# Fitting a minibinder to a peptidase C39 domain

The site on this peptidase C39 domain-containing protein posed a mixed chemical problem, with exposed hydrocarbon side chains lying among charged groups and open stretches of backbone. A binder had to cover the greasy surfaces while compensating any polar group that it cut off from water. All structures and binding outcomes here came from computation, and none was measured.

Target sequence: MSLPIVHQTQPLPDACACTCLAMLSGQPAATIIDSYHAGYRDGSMSVFEIMDKLGICAEYAEGHTLHPGNLYLLYVASLNLRGVLHQVIADMREGSLVIFDPNKGRAGKSYYYYVGHEQLPPDPLAVQLTDWGVDARIVVAPALQFSIR

Starting binder, 92 residues: GEIEVTAIFSNDPEENALIVFNKDKSGKFSSFFLYPLGDVDPEDVVKVRVFYLDDDTSKVELEYLEDGEIKTRTRIVDVNDPNFKMEPVLEY

Computed backbone of the complex, before any changes:
Amino acid sequence: MSLPIVHQTQPLPDACACTCLAMLSGQPAATIIDSYHAGYRDGSMSVFEIMDKLGICAEYAEGHTLHPGNLYLLYVASLNLRGVLHQVIADMREGSLVIFDPNKGRAGKSYYYYVGHEQLPPDPLAVQLTDWGVDARIVVAPALQFSIR
Amino acid sequence: GEIEVTAIFSNDPEENALIVFNKDKSGKFSSFFLYPLGDVDPEDVVKVRVFYLDDDTSKVELEYLEDGEIKTRTRIVDVNDPNFKMEPVLEY
Repeated sequence: MSLPIVHQTQPLPDACACTCLAMLSGQPAATIIDSYHAGYRDGSMSVFEIMDKLGICAEYAEGHTLHPGNLYLLYVASLNLRGVLHQVIADMREGSLVIFDPNKGRAGKSYYYYVGHEQLPPDPLAVQLTDWGVDARIVVAPALQFSIR
Repeated sequence: GEIEVTAIFSNDPEENALIVFNKDKSGKFSSFFLYPLGDVDPEDVVKVRVFYLDDDTSKVELEYLEDGEIKTRTRIVDVNDPNFKMEPVLEY
């Protein structure tokens, strides 16, 4: 059975990727950042190399399509800086789309969410996600592996 | 030759544009630029195709709906044109 993702707020303005990886691995964002953020930002490590070290099995994916039963990393347009990319988790494992955005919880920062067409946004900073690019499809995360044992 | 790209709408309230990019298998950006849509409604965008022409230029074909018909708008994008060039930016 899939373990639910426990939300984490990015502790640094530029740590959306590492915070997503923290949520996927079930580890605190501070731990992932201490280990990998510098290498990710200077280009010495890719998100796929970090996932490999964390035991997150991921497949390269691209395009726009999200299939039910899957977990994804997405690129999205930043709501807080013009022309800048941001990363979020898209969780389709229970059939409906759920967005985990590391910006949620940052004071005064907008963040993405997803609800059906007839539902209202949860607060004034929430913005409905309508467009994205797929970065990766997550096959196995460490928390999911341990739950099978 | 045609470059495989991802295009997503920028969240810029003053200008409808696409953020167009690809990453190689290692996760590094190979192409990254902002493409203004002009009078094309983002909801009408069907597809973006990018073709490498030389070190400094690409051809961008925008497919979009107009009155139920697919139209194509073609532009040549130069990496030195400030309206199209965008450095890869850190994710935030």

Each step made one or two swaps in the template, meaning the best design so far.

## The first strand and a neighbouring loop

Step 1 swapped binder phenylalanine 9 to isoleucine. Phe9, in the first strand, had rested against target Asp131 and hydrogen-bonded to it through the backbone. The variant was predicted to underperform the template by a wide margin and was dropped. No reliable pose emerged, so contacts could not explain the loss.

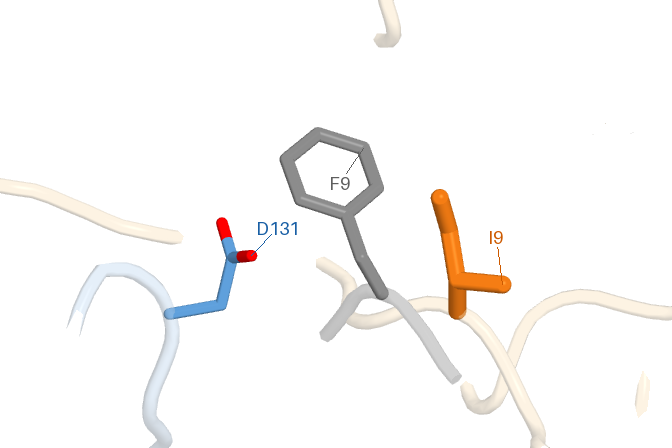
Binder phenylalanine 9 to isoleucine beside target Asp131, with the old side chain gray, the new one orange and target residues blue. Throughout, dashed lines are the polar contacts of just the one model drawn; the discussion ignores those that don't recur across predictions.

Step 2 changed the same residue, phenylalanine 9 to histidine. The swap was modelled as affinity-neutral, and Phe9 stayed. His9 kept the backbone bond to target Asp131 without the packing. Together, these steps suggested that the position accepted a flat ring more readily than a side chain branching near the backbone.

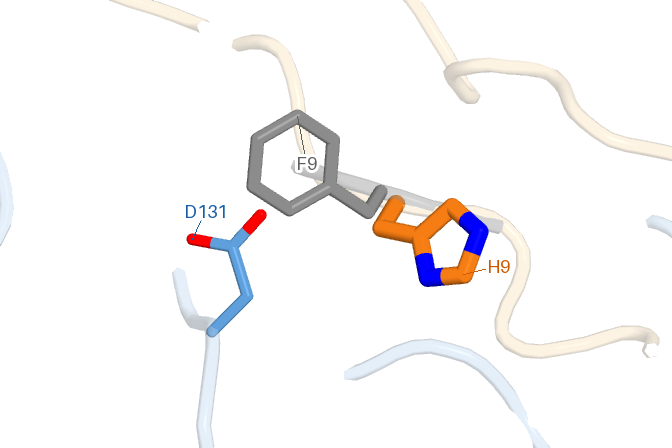
Binder phenylalanine 9 to histidine beside target Asp131.

Step 3 swapped binder lysine 23 to leucine. This loop residue had packed against and hydrogen-bonded to target Tyr75, and formed a salt bridge with target Asp135. The variant was predicted to perform far worse than the template and was discarded. It could not be placed reliably, perhaps because leucine's side chain could supply neither polar interaction.

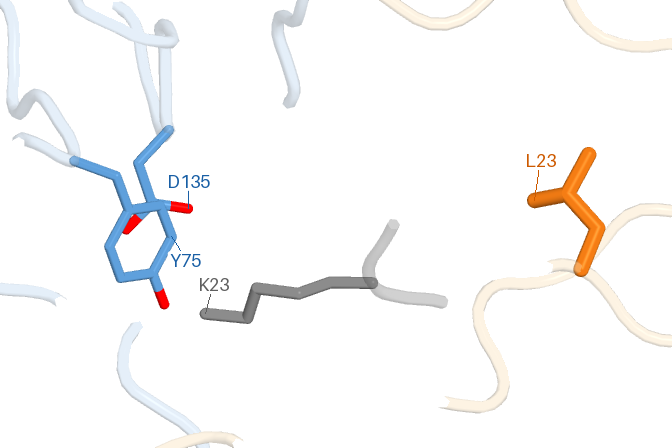
Binder lysine 23 to leucine, laid onto the earlier pose, with target Tyr75 and Asp135.

## The binder's tail and the target's arginines

Step 4 swapped glutamate 91 to arginine in the binder's C-terminal tail. Glu91 had hydrogen-bonded to target Tyr40 and Tyr75, touched Leu85 and Gln87, and made a backbone bond to Arg41. The modelled complex appeared much less stable, so the template stood. There was no trustworthy pose, but a long cation may have fitted poorly near target Arg41.

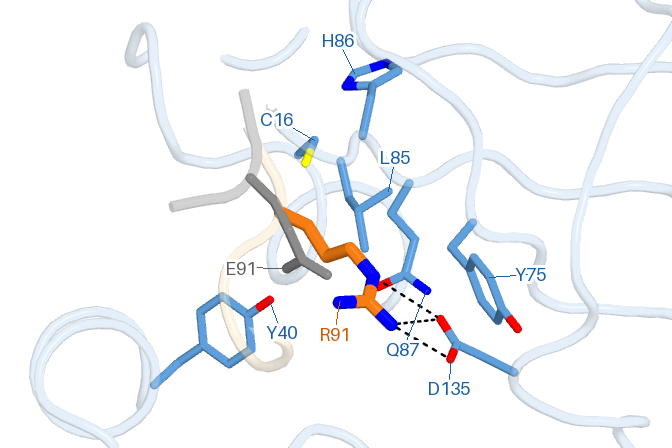
Binder glutamate 91 to arginine, with target residues including Tyr40, Tyr75 and Leu85.

Step 5 combined glutamate 91 to proline with tyrosine 92 to tryptophan. Glu91 had engaged the target tyrosines, while Tyr92 had lain against target Pro13, Asp14, Leu81 and Val84, its backbone bonded to Leu85 and His86. This binder was predicted to perform like the template and was not adopted. Trp92 preserved tyrosine's contacts, and Pro91 packed against target Leu85, His86 and Gln87. Both swaps might have been harmless, or their effects might have cancelled.

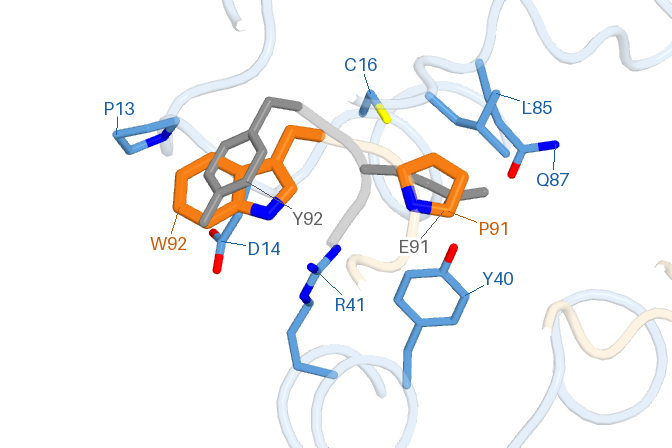
Binder glutamate 91 to proline and tyrosine 92 to tryptophan near target Pro13, Asp14, Arg41 and Leu85.

Step 6 swapped aspartate 12 to asparagine in the binder's first strand, where Asp12 had leaned on target Arg82 in a salt bridge. Predicted affinity fell sharply, and Asp12 stayed. No dependable pose was found. The lost charge was a plausible cause, given the similar shapes, although step 5 had lost this bridge at no net cost.

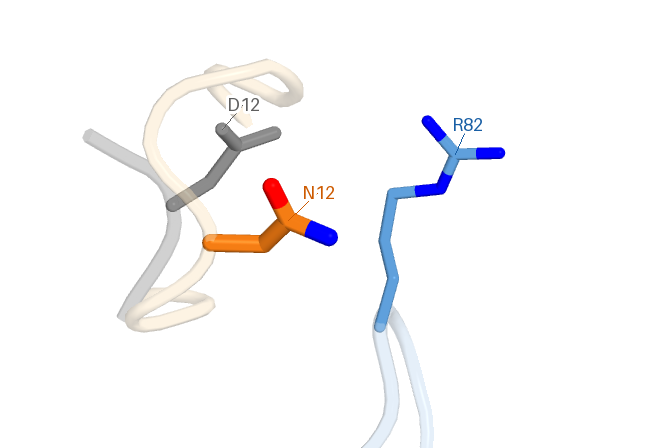
Binder aspartate 12 to asparagine beside target Arg82.

Step 7 paired serine 10 to glutamate with leucine 90 to lysine. Binder Ser10 had only grazed target Ala77, and Leu90 had rested on target Arg41. The variant was predicted to perform better and became the template.

The pose shifted, with Glu10 packing against target Ala77 and Lys90 pairing its backbone with that of target Leu85. Binder Thr6 gained hydrogen bonds to target Glu62 and Gly63, and binder Glu4 no longer sat near the like charge of Glu62. The rearrangement probably helped, but neither swap could be credited alone.

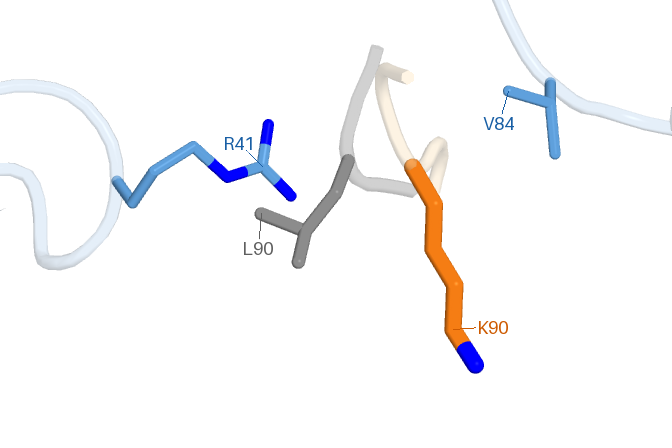
Binder leucine 90 to lysine with target Arg41 and Val84.

Step 8 tried glutamate 91 to proline by itself. In the shifted pose, binder Glu91 had touched target Cys16, hydrogen-bonded to Tyr40 and formed a salt bridge with Arg41. Carrying proline, the computed complex appeared more stable, and it became the template. Pro91 kept a backbone bond to target Arg41 and nestled against Tyr75, Leu85, His86 and Gln87. Nonpolar packing seemed worth more here than glutamate's polar bonds, possibly because burying a carboxylate means stripping away tightly held water.

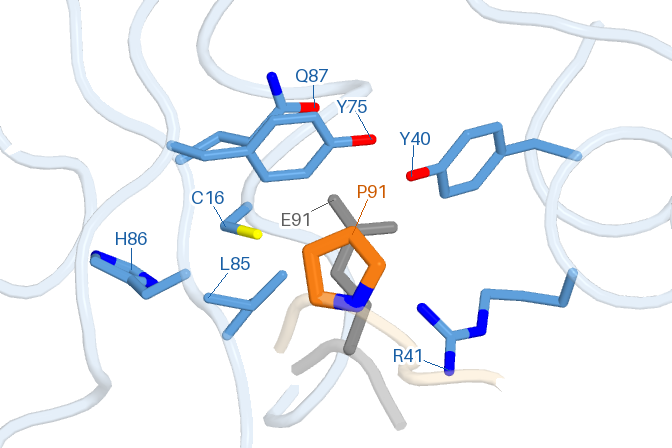
Binder glutamate 91 to proline among target residues including Arg41, Tyr75, Leu85 and Gln87.

## The patch at target Tyr75 and Leu85

Step 9 swapped phenylalanine 29 to tryptophan in a binder loop, where Phe29 had covered target Tyr75 and Leu85. The variant was predicted to underperform the template and was set aside. Trp29 touched the same residues, but binder Thr6 and Lys23 lost polar contacts with target Glu62, and binder Lys90 left target Arg41. The larger ring may have nudged the surrounding interface out of place.

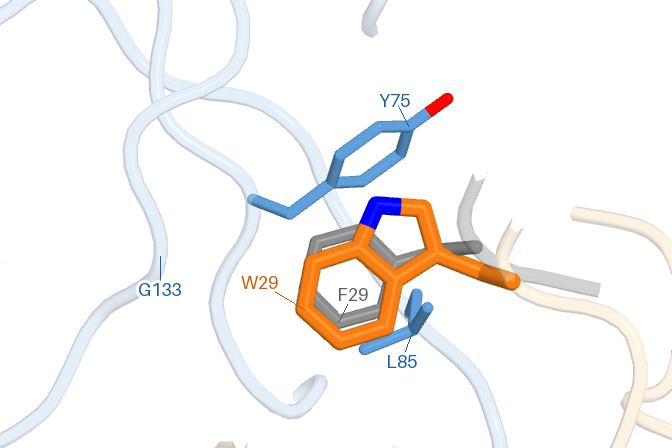
Binder phenylalanine 29 to tryptophan with target Tyr75, Leu85 and Gly133.

## Around the tip of the tail

Step 10 combined aspartate 12 to leucine with tyrosine 92 to serine. Binder Asp12 had paired with target Arg82, and Tyr92 had packed against target Asp14, Leu81 and Val84. The pair was modelled as strongly affinity-reducing and was not kept. Leu12 touched Arg82 without a salt bridge, while Ser92 hydrogen-bonded to target Leu85 and His86 but lost the ring's packing. Either loss, or both, could have been responsible.

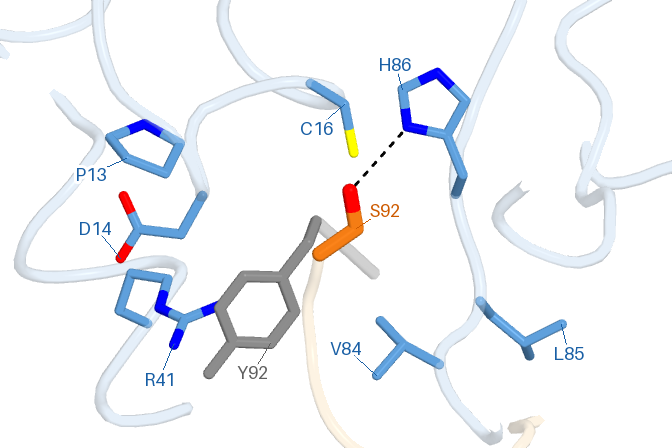
Binder tyrosine 92 to serine near target Asp14, Val84, Leu85 and His86.

Step 11 changed only that terminal residue, tyrosine 92 to isoleucine. Against the target, the variant was predicted to perform worse, and Tyr92 stayed. Ile92 still reached target Asp14, Leu81 and Val84 but lacked tyrosine's backbone bonds to Leu85 and His86. Hydrophobicity alone apparently could not replace the ring.

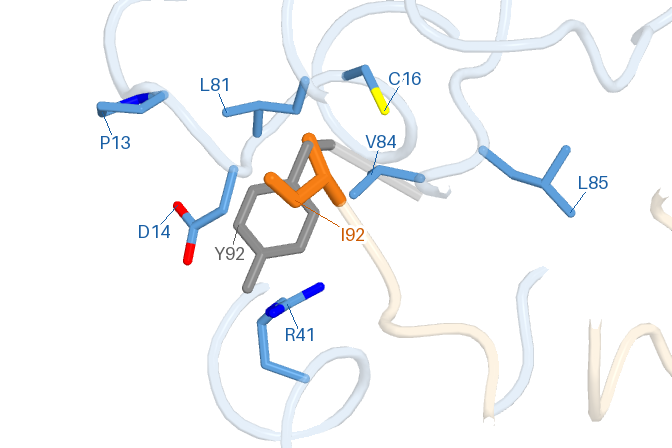
Binder tyrosine 92 to isoleucine near target Asp14, Leu81, Val84 and Leu85.

Step 12 swapped tyrosine 92 to arginine, at the same spot beside target Asp14. The modelled complex appeared far less stable, leaving the template unchanged. Arg92 touched target Asp14 and Val84 and hydrogen-bonded to the backbone of Pro13, but it lost the bonds to Leu85 and His86 and approached target Arg106. Charge repulsion probably added to the cost of losing the ring.

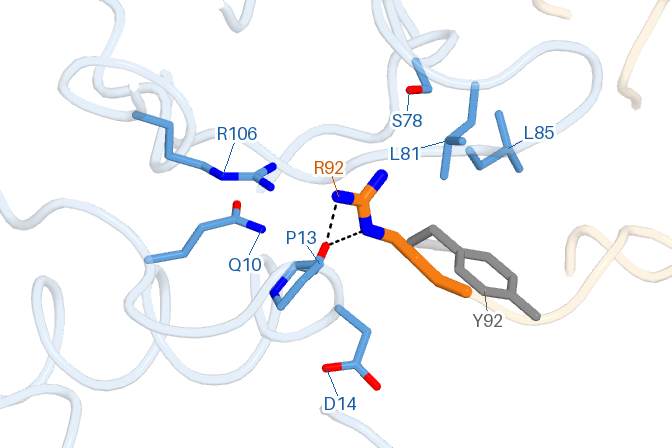
Binder tyrosine 92 to arginine, with the old binder laid onto the new pose, near target Pro13, Asp14 and Arg106.

Step 13 swapped binder proline 91 to isoleucine. Pro91 had contacted target Tyr75, Leu85, His86 and Gln87. The new binder was predicted to outperform the template and replaced it. Ile91 packed against just Tyr75 and Leu85 and kept the backbone bond to target Arg41. Alongside it, binder Lys90 bonded to the backbone of Leu85, and binder Phe32 reached target Gly83. Isoleucine may have suited the nonpolar patch while freeing the tail from proline's rigid geometry.

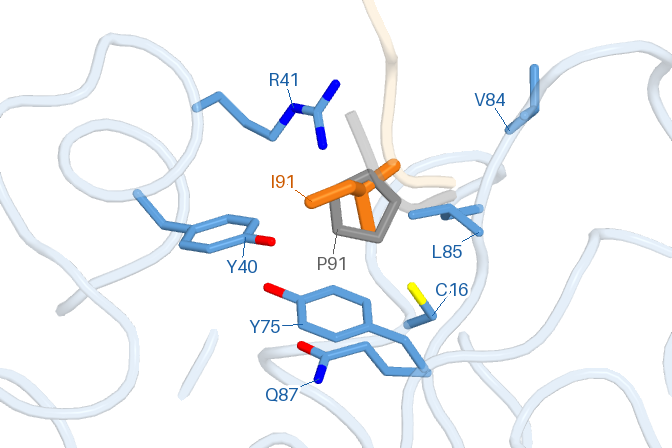
Binder proline 91 to isoleucine among target residues including Arg41, Tyr75 and Leu85.

Step 14 tried tyrosine 92 to isoleucine on this template, where the ring still lay against target Asp14, Leu81 and Val84. The change greatly reduced computed affinity and was rejected. This time Ile92 retained both the packing partners and the backbone bonds, so its own contacts did not explain the result. Farther away, binder Thr6 lost contacts with target Glu62 and Gly133, and binder Glu10 left target Ala77, hinting that the ring helped seat the whole binder.

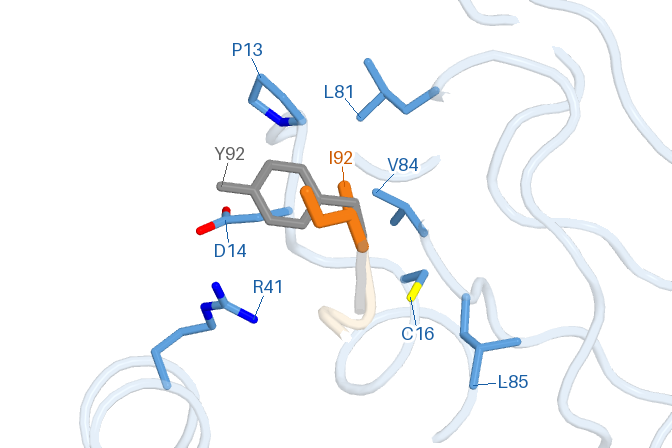
Binder tyrosine 92 to isoleucine with target residues including Asp14, Leu81 and Val84.

Step 15 combined glutamate 10 to alanine with tyrosine 92 to isoleucine. Binder Glu10 had touched target Ala77 and hydrogen-bonded to the backbone of Gly83, while Tyr92 sat as before. The variant was predicted to perform worse, and the template remained. Ala10 hardly reached Ala77, and Ile92 kept tyrosine's contacts. A new salt bridge from binder Glu14 to target Arg82 may have made the loss milder than in step 14.

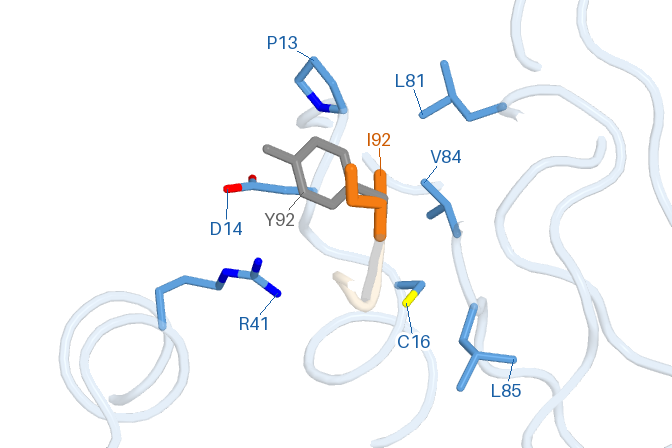
Binder tyrosine 92 to isoleucine near target Asp14, Leu81 and Leu85.

## The whole interface

The best design came from step 13 and was predicted to bind far better than the start. It carried serine 10 to glutamate, leucine 90 to lysine and, by way of proline, glutamate 91 to isoleucine.

Final binder: GEIEVTAIFENDPEENALIVFNKDKSGKFSSFFLYPLGDVDPEDVVKVRVFYLDDDTSKVELEYLEDGEIKTRTRIVDVNDPNFKMEPVKIY

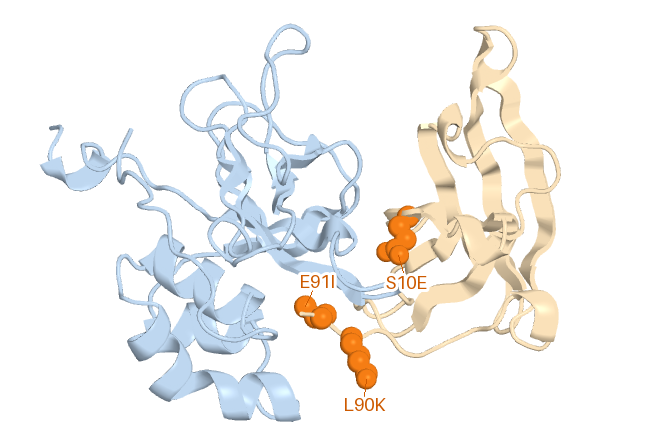
The final complex, with the target pale blue, the binder pale orange and side chains that differ from the start as orange spheres.

The predictions favored a binder tail held by backbone hydrogen bonds to target Arg41, Leu85 and His86. Binder position 91 did best with a nonpolar side chain against target Tyr75 and Leu85. Position 92 favored an aromatic ring against target Asp14, Leu81 and Val84, although tryptophan was tested only alongside another swap. Elsewhere on the binder, the predictions favored a ring at 9, aspartate at 12 facing target Arg82, lysine at 23 with its polar bonds, and phenylalanine at 29. Glu10 and Lys90 were supported only as a pair.

The same predictions argued against arginine at binder position 91 or 92, isoleucine at 9 or 92, tryptophan's extra bulk at 29, and the uncharged replacements tried at 12 and 23.